# Refining a minibinder against the copper resistance protein NlpE

The target was NlpE from Chitinophaga, possibly a single domain of it: MKLYFAAAALLTMLSCQESANKTAESTEKDSSTAPATAPVAAGPQCFTRISGKDTSYLQFETTNEAISGQLEYRLFEKDKNQGTITGTIANNILEAQYSFMSEGVTSVRPVVFKLENNQAFEAIPSSINDQGIPVFEKDAAKLKFEETPFVKGDCK

The starting design was a helical minibinder of 69 residues: GKEREIEELIEQIAEEPTPKQMNRLYKLLKDDPENRKFFRRQLKERGLEEEFRKKERKVQPGVFRRFFQ

Backbone model:
């Protein structure tokens, strides 16, 4: 049991339960490990998706609800598209603008991810507008996601 | 029909994609498994899968990925 044992205090994390949990790194005190949002104390979070010959990489840091990071798509292991993301994360939904360069021109596209259990699932656009920009369902409950996730791992 | 349109879009996009061509193809494929199957078969038979993905990536990075499996 990884719970804290400040039994005298009973405060720590028990859940009936915690005693040996000495793991709250932050001294401001993690009372409950209860805040279930993304891990706010960690440095950059890094995720890799491998699907066939394609590899994609997502890296971001979070400050409150703001995020910034990088996104890379490597198709056929040879060509890649890469750039920066900036946006927000709330309720485990990361919404960002992906800024990348293609043929000497900077382009911006929205991207959306659902974060769950060390995985990031990329959302599928509901449509693409006449300017070639993906459009996502506004209601998060109606979003559809790719089945193969980005999986959390070491940063490169 | 839709099949002829998919064939034409494959050839056009593999040569030089436009946002409108990509958008039209996305609409034909996103909710129609038979159109996706036809699309994949046509890419394979024409030997265009690699070229199409290269061209698509410059306009729509990541968007068409699930149609290749």
């Amino acid at each position: 049991m990884k719970l804290y044992f400040a039994a005298a205090a009973l405060l720590t994390m028990l859940s009936c339960q915690e005693s040996a949990n000495k793991t709250a790194e932050s001294t401001e005190k993690d009372s409950s490990t209860a805040p279930a949002t993304a891990p706010v104390a960690a440095g950059p979070q890094c995720f890799t998706r491998i699907s066939g010959k394609d590899t994609s990489y997502l890296q971001f840091e979070t400050t409150n609800e703001a995020i910034s990071g990088q996104l890379e798509y490597r198709l056929f292991e040879k060509d890649k598209n890469q750039g920066t993301i900036t946006g927000t994360i709330a309720n485990n939904i990361l919404e960002a603008q992906y800024s990348f360069m293609s043929e000497g021109v900077t382009s911006v596209r929205p991207v959306v991810f659902k974060l769950e259990n060390n995985q990031a699932f990329e959302a599928i656009p509901s449509s693409i507008n006449d300017q070639g920009i993906p459009v996502f369902e506004k209601d998060a409950a109606k979003l559809k996601f790719e089945e193969t996730p980005f999986v959390k791992g070491d940063c490169k | 029909g839709k099949e002829r349109e998919i064939e034409e879009l494959i050839e056009q996009i593999a040569e030089e994609p436009t946002p409108k061509q990509m958008n039209r193809l996305y609409k034909l494929l996103k909710d129609d498994p038979e159109n996706r199957k036809f699309f994949r078969r046509q890419l394979k038979e024409r030997g265009l899968e690699e070229e199409f993905r290269k061209k698509e990536r410059k306009v729509q990075p990541g968007v068409f990925r699930r149609f290749f499996q």

The site lay mostly on the target's strands. From the binder's second helix, Pro19, Asn23 and Tyr26 met the target stretch from Pro125 to Gly132, and the latter two made hydrogen bonds to its backbone. The fourth helix formed salt bridges with target Asp54, Asp79 and Glu103. The following loop and fifth helix touched target Ile128 and reached toward target Arg49 and Glu146.

All structures here were modeled, and every effect on binding is an estimate that no experiment has tested. Each variant was made from the best design so far, the incumbent, and compared with it.

## K27Q

K27Q was predicted to be helpful and became the incumbent. In the binder's second helix, Lys27 had lacked a steady partner, whereas Gln27 made a hydrogen bond to the backbone of target Ser126. An amide can both donate and accept hydrogen bonds, which probably suited this exposed backbone.

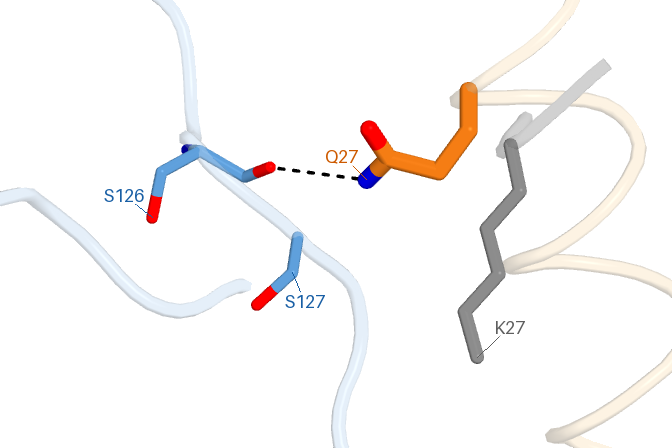
K27Q beside target Ser126 and Ser127, with the old side chain gray, the new one orange and target residues blue. Throughout, dashed lines are the polar contacts of just the one model drawn; some don't hold up in repeat predictions, and the text doesn't count them.

## Y26V and R66N

The predicted effect of Y26V with R66N was negative. Binder Val26 still touched target Ile128 but lost the tyrosine's hydrogen bond and its packing against target Pro125 and Ser127. In the fifth helix, Asn66 touched target Glu146 instead of Ile124. Valine may have covered too little surface, though either change could have been responsible.

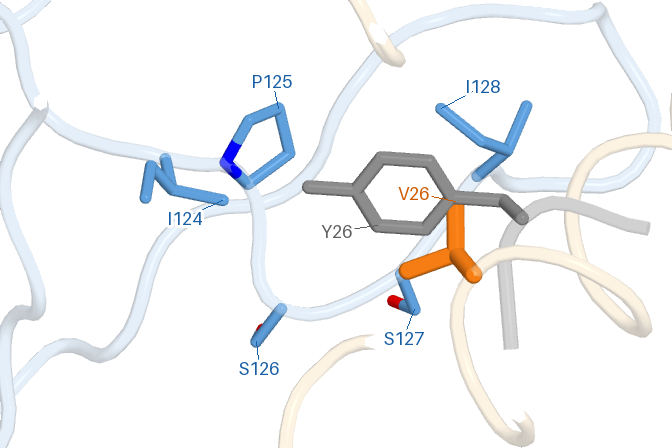
Y26V against the target stretch from Ile124 to Ile128.

## N23M, Y26W and E50M

Together, N23M, Y26W and E50M were predicted to be very harmful, and the binder could not be placed reliably. Methionine lacks the amide of binder Asn23, which had bonded to the backbone of target Ile128, and tryptophan may have crowded the same stretch. The fourth helix also lost Glu50, beside target Phe76 and Asp79, so the cause remained uncertain.

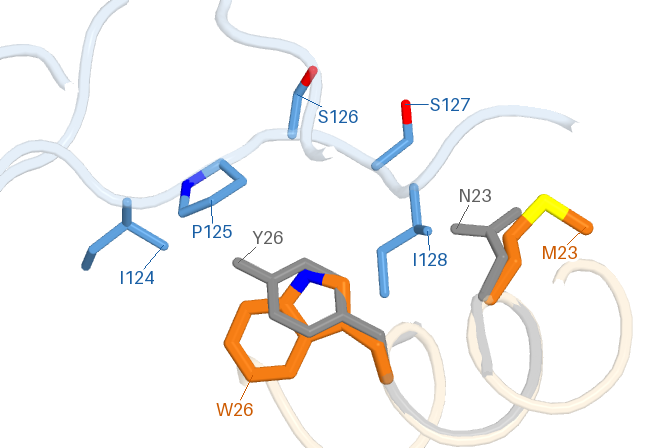
Y26W and N23M laid onto the earlier design's pose, beside target Ile124 to Ile128.

## Q60F

Q60F was predicted to be harmless but no improvement, so the incumbent stayed. In the loop before the binder's fifth helix, Gln60 had rested against target Pro134, while Phe60 found no lasting contact. Neighboring residues gained some contacts and lost others, perhaps canceling out.

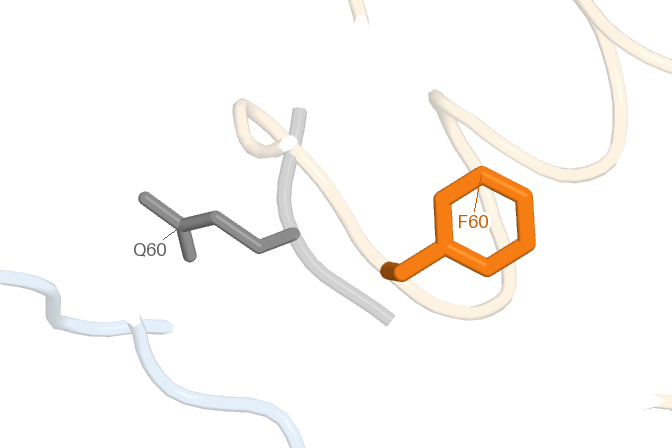
Q60F with the old binder laid onto the new pose and no target residue close enough to draw.

## E16G and P19S

Combining E16G with P19S had a negative predicted effect. Binder Pro19 had lain against target Asp130, Gln131 and Gly132, while Ser19 touched only Asp130, bonding to its backbone. Loop position 16 made no steady contact in either form. Reduced packing or a more flexible chain may have outweighed the new bond.

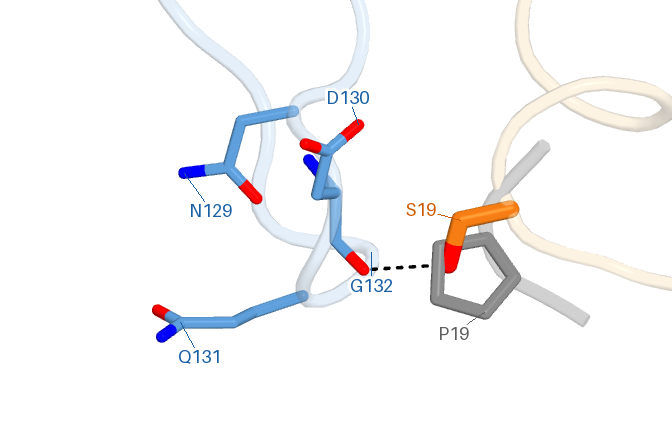
P19S beside target Asn129 to Gly132.

## Q60T and V63L

Q60T with V63L was predicted to be helpful, and both were carried forward. The two old binder residues had touched target Pro134. Now Thr60 met target Ile128 and Gly132, while Leu63 kept Pro134 and added Ile128. Better cover for that hydrophobic isoleucine was a plausible reason, though the credit could not be divided.

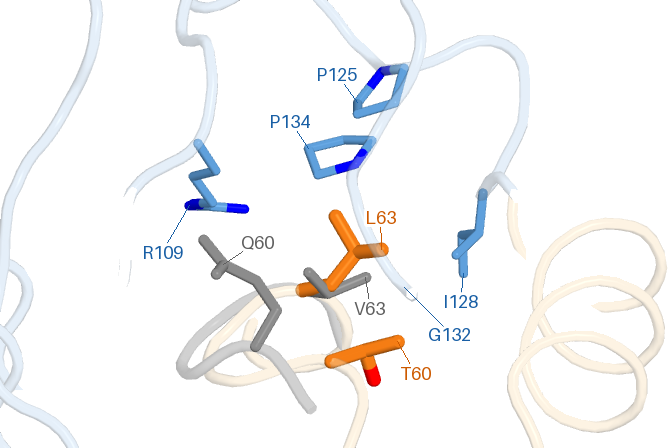
Q60T and V63L near target Ile128, Gly132 and Pro134, with the old binder laid onto the new pose.

## D32S and L63V

For D32S with L63V, the predicted effect was positive, giving a new incumbent. The restored binder Val63 touched target Ile128 and Pro134 just as leucine had, and loop position 32 had no steady partner before or after. The contacts did not clearly explain the gain, although binder Gln69 acquired a hydrogen bond to target Ser51.

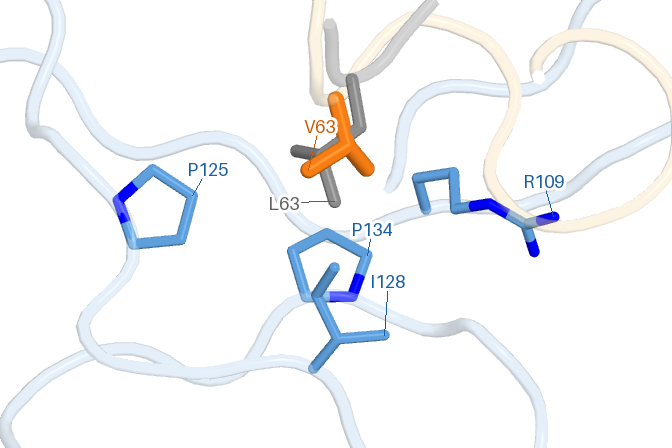
L63V among target Arg109, Pro125, Ile128 and Pro134.

## K37R and V63L

K37R with V63L was predicted to be strongly harmful. Binder Leu63 added target Pro125 to the valine's contacts, and position 37, in the third helix, stayed out of the interface. Together with the previous variant, this hinted that valine fitted better alongside Thr60, but position 63 had never been changed alone.

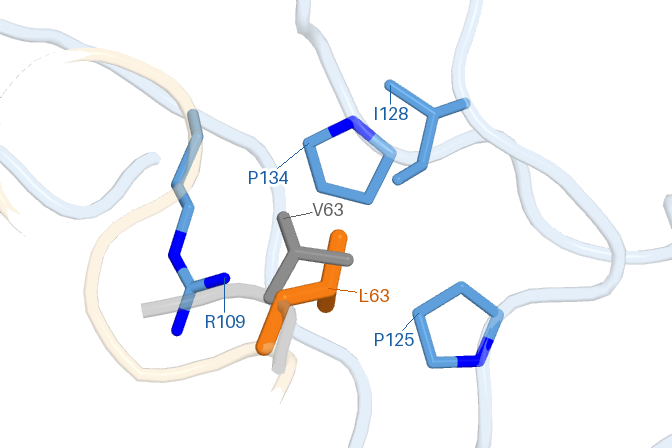
V63L among target Arg109, Pro125, Ile128 and Pro134.

## Q27N

Q27N had a large negative predicted effect. Binder Asn27 only grazed target Ser126, losing the glutamine's hydrogen bond to its backbone. Asparagine carries the same amide on a side chain one carbon shorter, so reach probably mattered. Binder Lys30 bonded to that backbone instead, without rescuing the design.

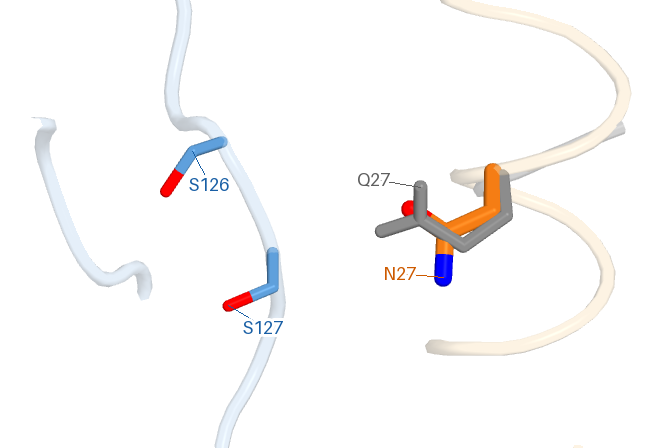
Q27N beside target Ser126 and Ser127.

## Y26I and T60H

The pair Y26I and T60H was predicted to be very harmful and yielded no trustworthy model of the complex. Binder Tyr26 and Thr60 had both pressed against target Ile128. Altering two of its partners at once may have disrupted the fit, but there were no reliable new contacts to confirm this.

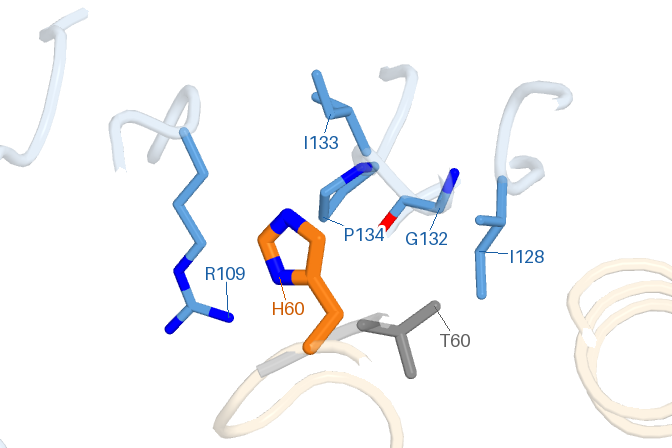
T60H near target Arg109, Ile128, Gly132 and Pro134.

## D31Q, R66D and Q69K

The predicted effect of D31Q, R66D and Q69K was strongly negative. Binder Gln31 lost the aspartate's salt bridge to target Lys144. Asp66 gained one with target Arg49 but brought a negative charge close to target Glu146, while Lys69 kept the bond to target Ser51. The lost pairing and new repulsion may both have contributed.

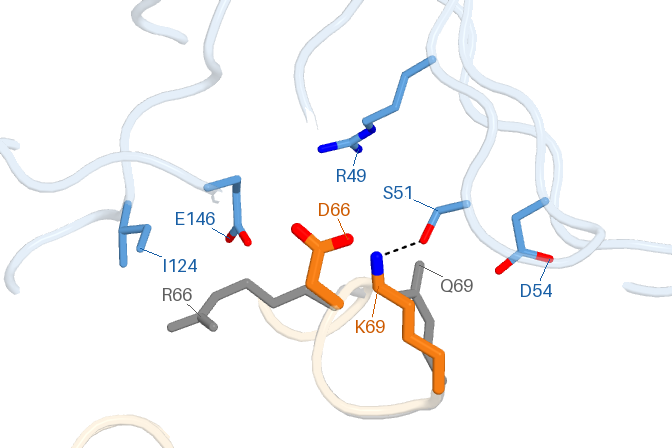
R66D and Q69K near target Arg49, Ser51 and Glu146.

## N23K and R65G

N23K with R65G was predicted to be harmful. Binder Lys23 traded the hydrogen bond to target Ile128's backbone for a salt bridge with target Asp130. Gly65 gave up the arginine's contacts with target Tyr73, Leu75 and Glu122. The binder shifted, and its Gln27 and Asp31 lost their polar contacts, probably costing more than the new bridge returned.

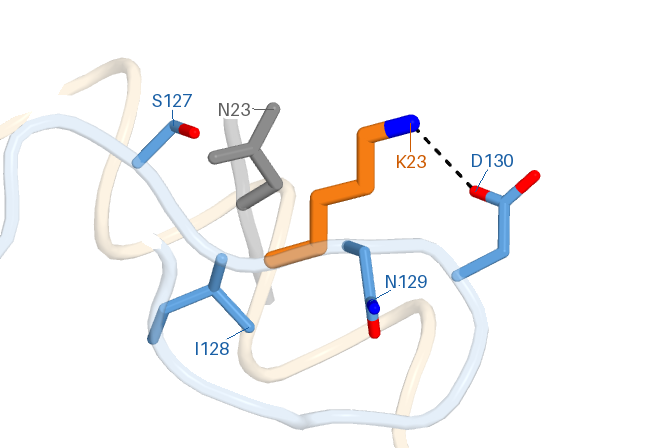
N23K beside target Ser127 to Asp130.

## Y26F and R66S

Y26F and R66S together had a negative predicted effect. Binder Phe26 preserved the ring's packing but, lacking a hydroxyl, lost the bond to target Pro125's backbone. Ser66 made a hydrogen bond to target Glu146 in place of the arginine's packing against Ile124 and Glu146. Either loss could have mattered.

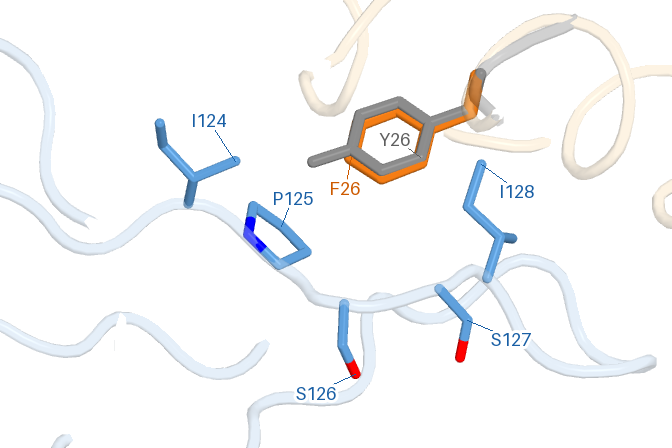
Y26F against target Ile124 to Ile128.

## Q27A and K58Y

Q27A with K58Y was predicted to be very harmful. Binder Ala27 could not bond to target Ser126. In the fourth helix, Lys58 had merely brushed target Glu103, and Tyr58 made only glancing contacts too. Given the result for Q27N, the missing glutamine was the likelier cause.

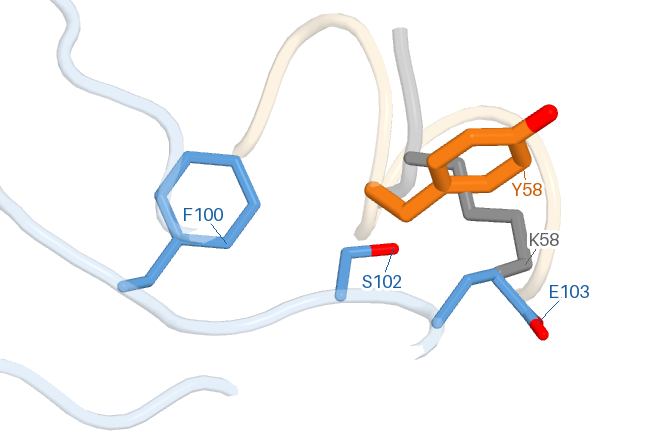
K58Y near target Phe100, Ser102 and Glu103, with the old binder laid onto the new pose.

## E7A

The predicted effect of E7A was neutral, and it was not kept. Neither side chain at this position in the binder's first helix held a target contact. Binder Gln69 lost its bond to target Ser51, suggesting that this bond counted for little.

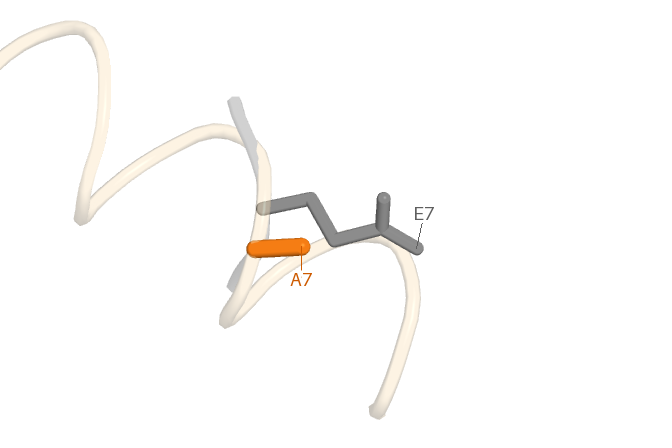
E7A, with no target residue near enough to draw.

## Y26L and R65H

Y26L with R65H was predicted to be harmless, though it did not displace the incumbent. Binder Leu26 lost the tyrosine's hydrogen bond but still covered target Pro125, Ser127 and Ile128. His65 kept only target Tyr73, shedding both a salt bridge with target Glu122 and a repulsion from target Arg49. These effects may have balanced, helped by a new bond from binder Lys30 to target Ser126's backbone.

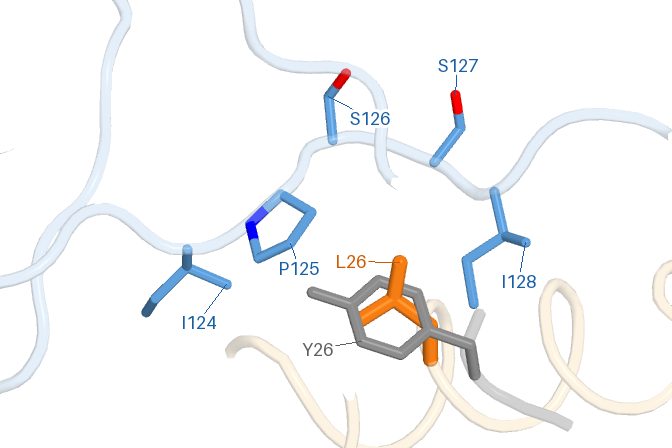
Y26L against target Ile124 to Ile128.

## E15A, Q21L and K55A

E15A, Q21L and K55A were jointly predicted to be helpful, and all three entered the incumbent. These positions, in the binder's first, second and fourth helices, had no steady target contact before or after, so the contacts offered no clear explanation. Alanine and leucine favor helices and may have steadied the fold.

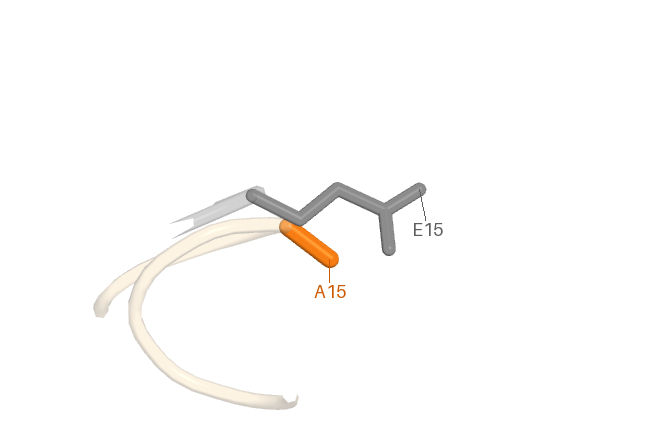
E15A, with no target residue within drawing range.

## P19N

For P19N, the predicted effect was strongly negative. Binder Asn19 kept the proline's contacts, added target Gln131 and bonded to target Asp130's backbone. Elsewhere, binder Pro61 left target Ser107, and binder Gly62 lost its bond to target Arg109. As P19S had hinted, proline's rigidity may have been worth more than an extra hydrogen bond.

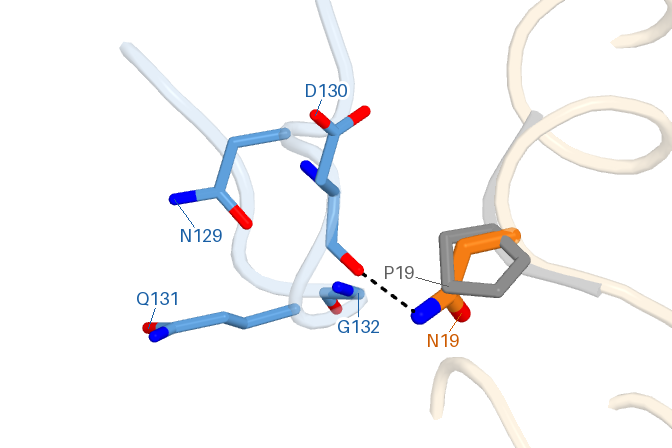
P19N beside target Asn129 to Gly132.

## R53Y and V59E

R53Y with V59E was predicted to be harmful. In the binder's fourth helix, Tyr53 replaced the arginine's salt bridge to target Asp79 with a hydrogen bond and packing, while position 59 still only skimmed target Gln131 and Gly132. Losing the charge pair may have hurt, as may the loss of contacts at binder Pro61 and Gly62.

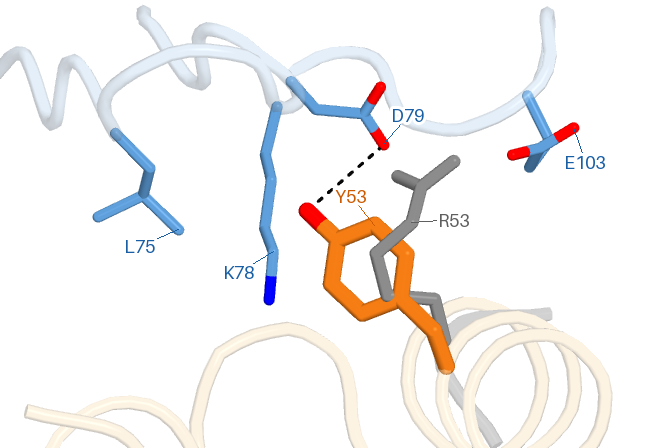
R53Y near target Leu75, Lys78, Asp79 and Glu103.

## The final design

The best design overall carried E15A, Q21L, K27Q, D32S, K55A and Q60T, and was predicted to be far better than the start.

Its sequence was: GKEREIEELIEQIAAEPTPKLMNRLYQLLKDSPENRKFFRRQLKERGLEEEFRKAERKVTPGVFRRFFQ

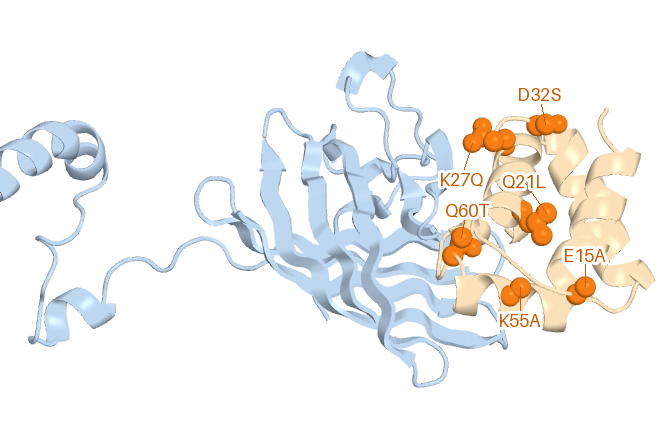
The final complex, with the target pale blue, the binder pale orange and side chains that differ from the start as orange spheres.

## What this target wants from a binder

The predictions favored a binder that made hydrogen bonds to the target backbone from Pro125 to Ile128 and surrounded the Ile128 side chain. The clearest preference was glutamine at binder position 27, long enough to reach target Ser126. Proline at 19 was also supported by a single change. Combined changes pointed, less firmly, to a small amide at 23, compact threonine and valine at 60 and 63, and tyrosine at 26, where leucine was tolerated in one pairing.

Around this center, the favored designs matched charges: binder Asp31 with target Lys144, binder Arg53 with target Asp79, and binder Arg66 near target Glu146. Helix-friendly residues outside the interface were predicted to help as a group.

The predictions argued against shortening binder residue 27, replacing Pro19, removing the side chain at 65 or placing an acid near target Glu146, although the last two were tested only alongside other changes. Extra contacts alone were a poor guide, since several variants gained them and still fared worse.